# Antibody side chains at an acylphosphatase interface

The target was acylphosphatase from Burkholderia ambifaria, a small enzyme that hydrolyzes acyl phosphates. The modelled antibody Fv covered a site made of a helix face, neighbouring strands and the C-terminal tail.

Target sequence: MSRNELDERIETYYVRVRGVVQGVGFRHATVREAHALKLRGWVANLEDGSVEAMIQGPGAQIDRMLAWLRHGPPAARVTEVTFEERLIERRFDRFQQQ

Starting Fv: VH: EVTLKESGPALVKPTQTLTLTCTFSGFSFDGDDDRIGWIRQPPGKALEWLANIWPDDDKNYNPSLKNRLTISKDTSKNQVVLTMTNMDPVDTATYYCARFAYDEGPVWGQGTMVTVSS VL: DIQMTQSPSSLSASVGDRVTITCLASEDIYNFLAWYQQKPGKAPKLLIYAASNLQSGVPSRFSGSGSGTDYTLTISSLQPEDFATYYCQQDFAYPYTFGGGTKVEIK

Backbone model:
């Protein structure tokens, strides 16, 4: 059995995080958490004060990441996390911040 | 003062294996978003990405060349090494190594010209 | 692979002219777009990252704009030292890919 048969279900989600989430180390902490969970994708600030991310990996790891995003780092105050699956065939590189 | 310098042969014969070494200084290559990559440029043509390596030994390769490329590092020597097998005259190019980090601008080596001919 | 189509391939302009270079990606790259300047015999120099952010030390006459698949580099008042070839590059997904380049010649 190949490694690919054990990890074959890779999902991609677009995520939006609202609250006091900029200027509090949110993107850096998101990158660290994503690396710990072996997730790929990216995180960036939006001009309206929210944070957006694209998160790619196994569904179980994505669920853990989404749960973490509801709290963020200690200095953050998250009020809303919304997410939507995206059908993207490409594999992202290492999770990065913009 | 971050610096990178490429070294290796200037001339390689077809079918031989090319080994290039990137020697770097001015940083520890230990940051979570730190990476070193190899890029080449044939004379008069566009740049082409070849491979990347991260401090935790994560790697990726250009899929069109993946069976020919190997990237590795020796952080005790401040070196990253690219090996490219089965060289062909179309692989004649200037080869660059470069460091990319999120919160710092990229730094490129000066490049090394590799000619592949009989 | 994400294809980057850059235009024009070359142009000539006078000192003081406004120059515009475009880059089209074959799919959405979410502003993961860099612009590089390369002078003969030198390594590329980063000008713009994340589509619109000016790299430290780069003159303010350079600017980047665009989103989705369509991106633009603008030089608001061309200077003699701006003679170079310019490349766009997407760093959204591997393989990272470059545009074909735009050679800017000063009259």
């Amino acid at each position: 059995m190949s490694r690919n048969e054990l990890d074959e279900r890779i999902e991609t989600y677009y995520v939006r995080v609202r609250g006091v989430v900029q200027g509090v180390g949110f993107r850096h902490a998101t990158v660290r958490e994503a690396h710990a969970l072996k997730l790929r994708g990216w995180v960036a600030n939006l001009e309206d004060g929210s944070v957006e991310a694209m998160i790619q990996g196994p569904g179980a790891q994505i669920d853990r990441m989404l749960a973490w995003l509801r709290h963020g780092p200690p200095a953050a105050r998250v009020t809303e996390v919304t997410f939507e699956e995206r059908l993207i065939e490409r594999r992202f590189d290492r999770f990065q911040q913009q | 003062e971050v610096t990178l310098k490429e070294s290796g042969p200037a001339l390689v014969k077809p079918t031989q294996t090319l080994t290039l070494t990137c020697t770097f200084s001015g940083f520890s290559f230990d940051g979570d978003d730190d990476r070193i990559g190899w890029i080449r440029q044939p004379p008069g043509k566009a740049l082409e990405w070849l491979a990347n390596i991260w401090p935790d030994d994560d790697k990726n390769y250009n899929p069109s060349l993946k069976n020919r490329l190997t990237i590795s590092k020796d952080t005790s020597k401040n070196q990253v090494v690219l090996t490219m097998t089965n060289m062909d005259p179309v692989d004649t190019a200037t080869y660059y190594c470069a460091r990319f980090a999120y919160d710092e601008g990229p730094v490129w080596g000066q490049g090394t010209m590799v000619t592949v001919s009989s | 692979d994400i294809q980057m189509t850059q235009s024009p391939s070359s142009l000539s302009a006078s000192v003081g002219d406004r120059v515009t270079i475009t880059c089209l990606a074959s799919e959405d790259i979410y502003n993961f777009l860099a612009w590089y300047q390369q002078k003969p015999g030198k390594a590329p120099k980063l000008l713009i990252y994340a589509a619109s952010n000016l790299q430290s030390g780069v003159p303010s006459r350079f600017s980047g704009s665009g989103s989705g698949t369509d991106y633009t580099l603008t030089i608001s008042s061309l200077q003699p030292e701006d003679f170079a070839t310019y490349y766009c590059q997407q760093d959204f997904a591997y393989p990272y890919t470059f545009g074909g380049g735009t050679k800017v010649e000063i009259k």

All structures and changes in binding came from computation, not measurement. Numbering is sequential along each chain rather than by an antibody scheme. Binder residues carry VH or VL, and all others belong to the target. Each trial was compared with the baseline, meaning the best design up to that point.

## Around W42 and R94

The first trial made VL F92D in CDR-L3, where the phenylalanine had rested against target W42 and F92. The mutation was predicted to destabilize the complex severely. No reliable binding pose emerged, but a carboxylate was probably a poor partner for those aromatic rings, since burying a charge costs it its hydration.

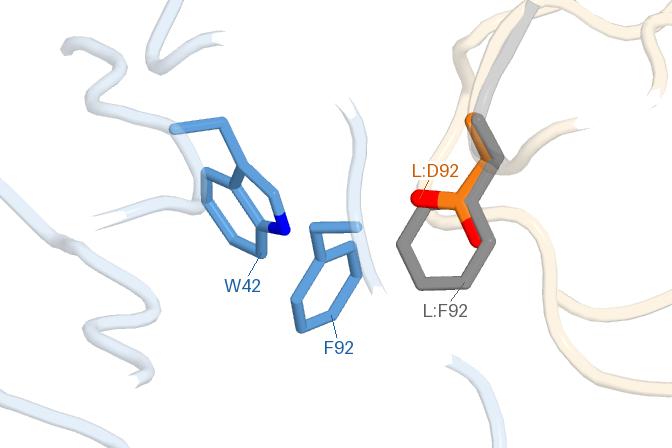
VL F92D is overlaid on the earlier pose, with the old side chain gray, the new one orange, and target W42 and F92 blue. Dashes in these pictures mark polar contacts in a single prediction; only those that persist from model to model count as bonds in the text.

VH D56W replaced a CDR-H2 aspartate that formed a salt bridge with R94. Predicted affinity decreased sharply, and the Fv could not be placed with confidence. Losing the charge pair was a likely cause, perhaps compounded by the bulk of the indole.

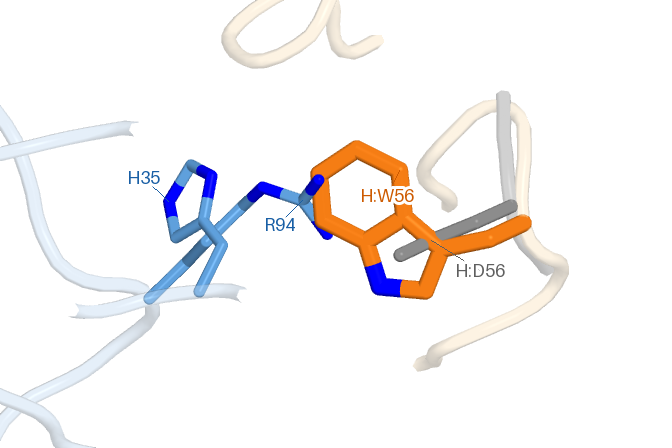
VH D56W is laid onto the earlier pose beside target H35 and R94.

VL Y30W enlarged a CDR-L1 ring that lay against the strand residues W42 and M54. Predicted affinity decreased, and the pose was uncertain. Aromatic character alone apparently was not enough here: the size of tyrosine, or its hydroxyl, may have mattered.

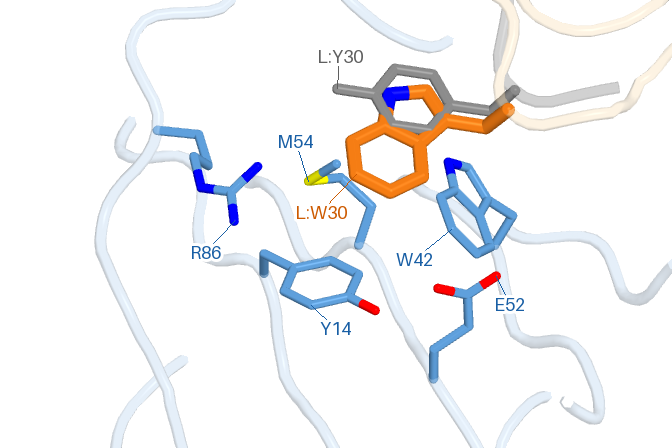
VL Y30W is shown with target Y14, W42, E52, M54 and R86.

## Along the tail and the adjoining helix

VL D91E lengthened a CDR-L3 residue that made a backbone hydrogen bond to Q96. It was predicted to stabilize the complex and became part of the baseline. The hydrogen bond persisted, and neighbouring VL F92 gained contact with R90. Since the glutamate found no new partner itself, it may have helped by adjusting how the loop sat.

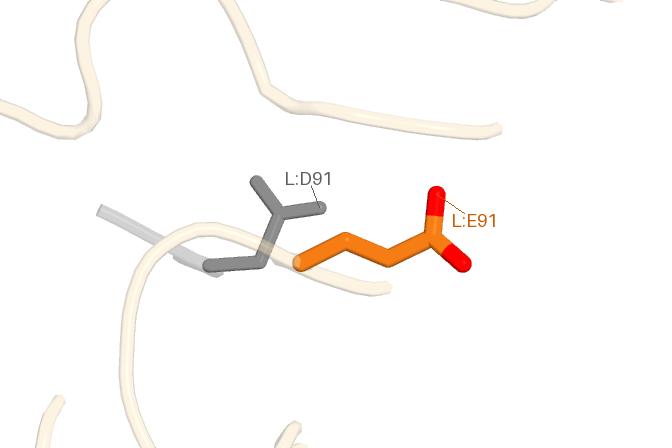
VL D91E is shown with no target residue near enough to draw.

VL Y94N removed a ring that leaned on D93, at a position also linked to that residue by a backbone hydrogen bond. Predicted affinity was about the same, so the baseline kept tyrosine. The asparagine hydrogen-bonded to D93, as did VH N60, while VL F92 shifted from R90 to W42 and VL A93 met R90. These contacts plausibly offset the missing ring.

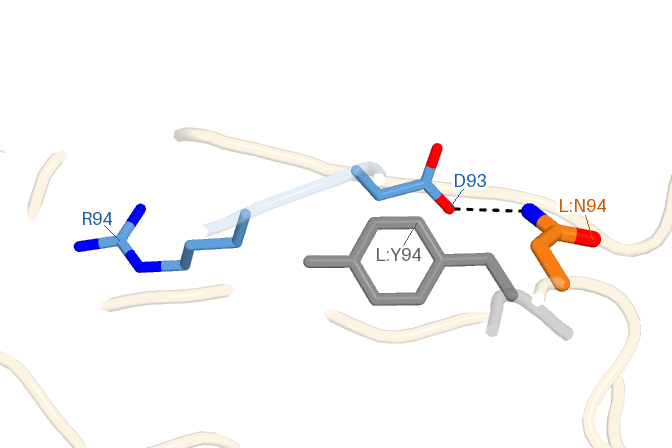
VL Y94N appears beside target D93 and R94.

In CDR-H1, VH D33E extended an aspartate that only grazed V31 on the helix. The predicted stability of the complex was essentially unchanged, and the mutation was not carried forward. Glutamate reached both V31 and Q97, but the added contact may have been cancelled by the cost of ordering a more flexible side chain.

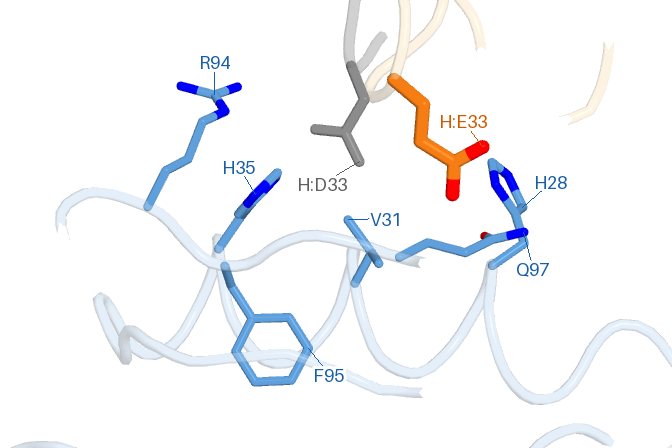
VH D33E is drawn with target H28, V31, H35, R94, F95 and Q97.

VL F32D changed a CDR-L1 ring nestled against W42 and the tail residues Q96, Q97 and Q98. Predicted affinity fell steeply, with no dependable pose. A short, charged side chain presumably could not replace the broad surface that phenylalanine offered to both strand and tail.

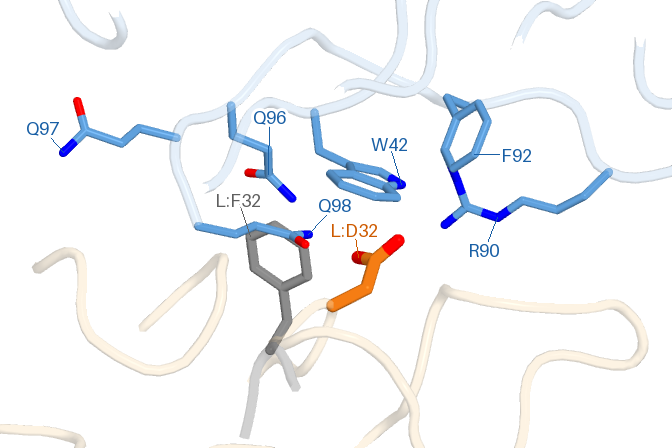
VL F32D is shown among target W42, R90, F92, Q96, Q97 and Q98.

## Facing D93 and R94

VL Y94D put an acid in place of the tyrosine lying against D93. This was predicted to destabilize the complex greatly, and the binding geometry was unresolved. Because the similarly sized asparagine had been tolerated, repulsion from D93 was a likelier explanation than loss of the ring.

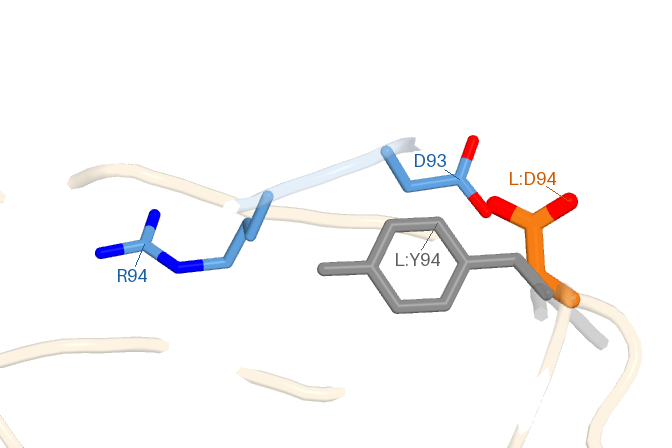
VL Y94D is superimposed on the earlier pose with target D93 and R94.

VH D58W replaced the other CDR-H2 aspartate paired with R94. A large decrease in predicted affinity followed, and no trustworthy pose was found. The salt bridge from VH D56 seemed insufficient alone, although this mutation could not separate lost charge from added bulk.

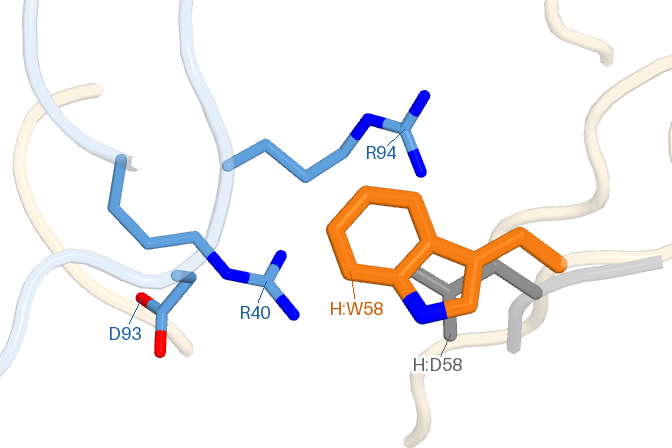
VH D58W is placed on the earlier pose near target R40, D93 and R94.

VH D56N exchanged an aspartate salt-bridged to R94 for its neutral amide. Predicted affinity decreased sharply, leaving the pose in doubt. Asparagine nearly preserves the shape of aspartate, so this result and the tryptophan variant together pointed to a need for negative charge here.

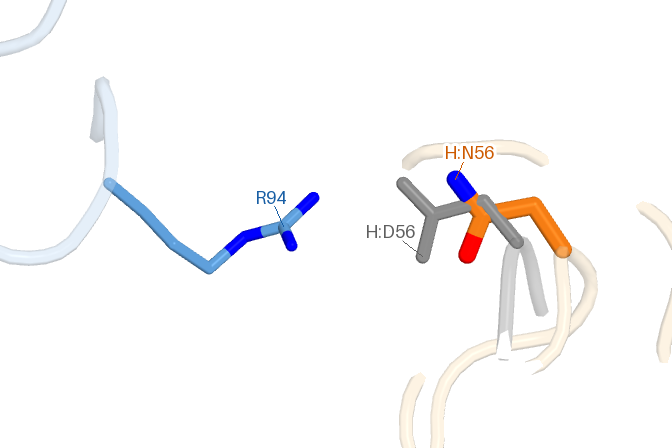
VH D56N is overlaid on the earlier pose next to target R94.

VH W54V shrank the CDR-H2 side chain that lay against R94. It was predicted to destabilize the complex strongly and gave no clear binding arrangement. An indole can support an arginine through broad packing and cation–π attraction, and valine probably supplied neither.

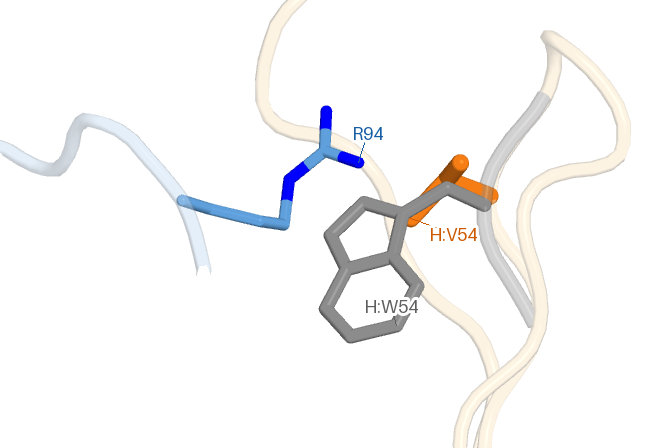
VH W54V is laid onto the earlier pose alongside target R94.

VL Y94R introduced a positive charge where tyrosine had contacted D93. Predicted affinity dropped far below the baseline. Without a reliable pose, there was no evidence of a salt bridge to D93, and arginine may have fitted poorly or been repelled by R94. Taken together, the variants suggested that this position preferred a neutral side chain.

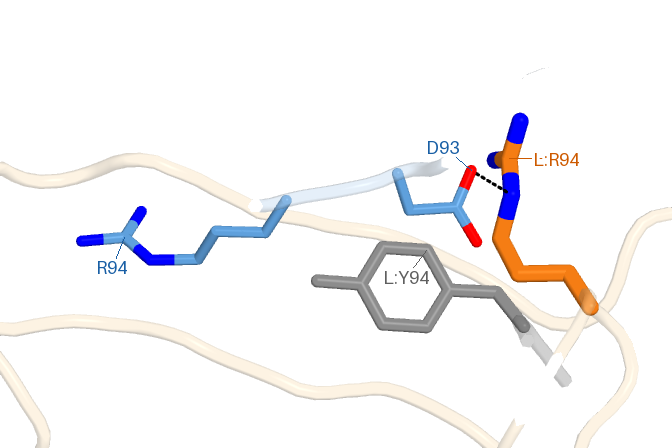
VL Y94R is drawn with target D93 and R94.

## The aromatic patch and nearby loops

VL F92I put a branched aliphatic side chain in place of the ring that, in the current baseline, touched target R90 and F92. Predicted affinity increased greatly, and the mutation joined VL D91E in the baseline. Isoleucine settled against target W42 and F92 and made a backbone hydrogen bond to Q96. VL Y30 gained contact with target F92 but lost its backbone hydrogen bond to Q98, and VL A93 met R90. Given the aspartate result, the patch seemed to need a hydrophobic partner, with a more compact one perhaps letting the surrounding loops fit closer.

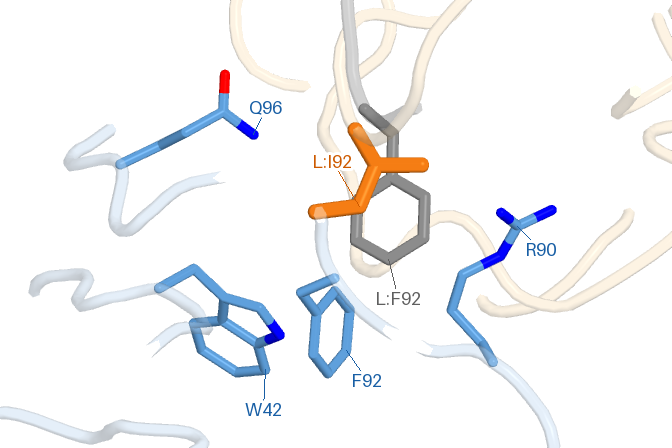
VL F92I appears with target W42, R90, F92 and Q96.

VH F100K altered a CDR-H3 residue with no persistent target contact. It was predicted to stabilize the complex and was carried forward. Lysine also made no lasting contact. Elsewhere, VL Y30 regained its backbone hydrogen bond to Q98, while hydrogen bonds from VH D33 to Q97 and from VH Y102 to R27 disappeared. These changes did not clearly explain the gain.

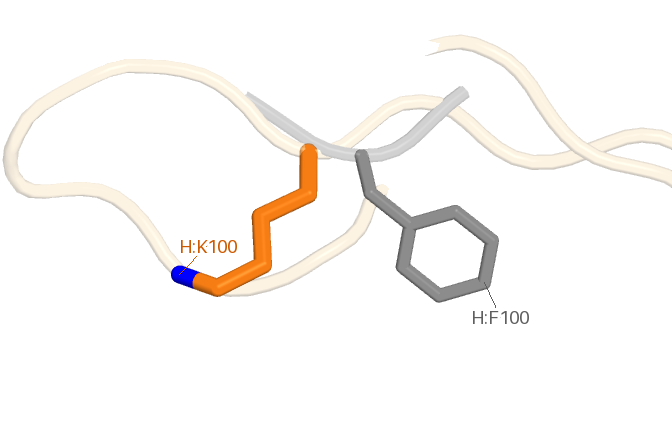
VH F100K is shown without target residues, none being close enough to draw.

VL A50L enlarged a CDR-L2 alanine that touched the terminal Q98. Predicted affinity decreased steeply, so alanine stayed. Leucine still contacted Q98, and although crowding of the tail was possible, the contacts alone did not account for the loss.

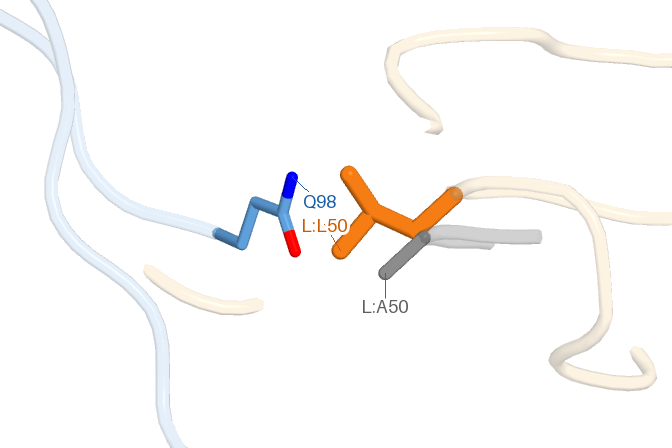
VL A50L is shown beside target Q98.

## The whole interface

The best design combined VL D91E, VL F92I and VH F100K. Its predicted affinity was far higher than that of the starting Fv, and its interface was modelled with confidence.

Final Fv: VH: EVTLKESGPALVKPTQTLTLTCTFSGFSFDGDDDRIGWIRQPPGKALEWLANIWPDDDKNYNPSLKNRLTISKDTSKNQVVLTMTNMDPVDTATYYCARKAYDEGPVWGQGTMVTVSS VL: DIQMTQSPSSLSASVGDRVTITCLASEDIYNFLAWYQQKPGKAPKLLIYAASNLQSGVPSRFSGSGSGTDYTLTISSLQPEDFATYYCQQEIAYPYTFGGGTKVEIK

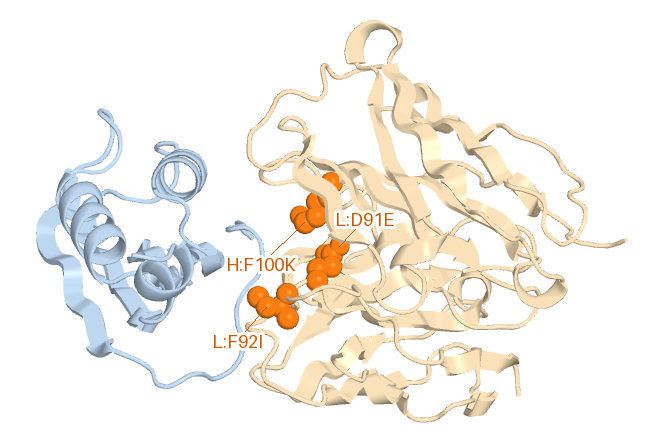
The final complex is shown with the target pale blue, the binder pale orange and the side chains that differ from the start as orange spheres.

Around R94, the predictions favored acids at VH D56 and VH D58 together with the large aromatic VH W54. Over the patch formed by target W42, M54 and F92, they favored VL Y30, VL F32 and the compact hydrophobic VL I92. Along the tail, they preferred glutamate to aspartate at VL 91, neutral tyrosine or asparagine at VL 94, and small alanine at VL 50. Lysine was preferred to phenylalanine at VH 100 for unclear reasons. Salt bridges from VH D32 to R32, VH D103 to R27 and VL E27 to R90 also appeared in the final model, though no trial tested them.

The changes to avoid, by these predictions, were removing the acids or the indole around R94, placing aspartate against the aromatic patch, putting either charge at VL 94, and adding bulk at VL 30 or VL 50.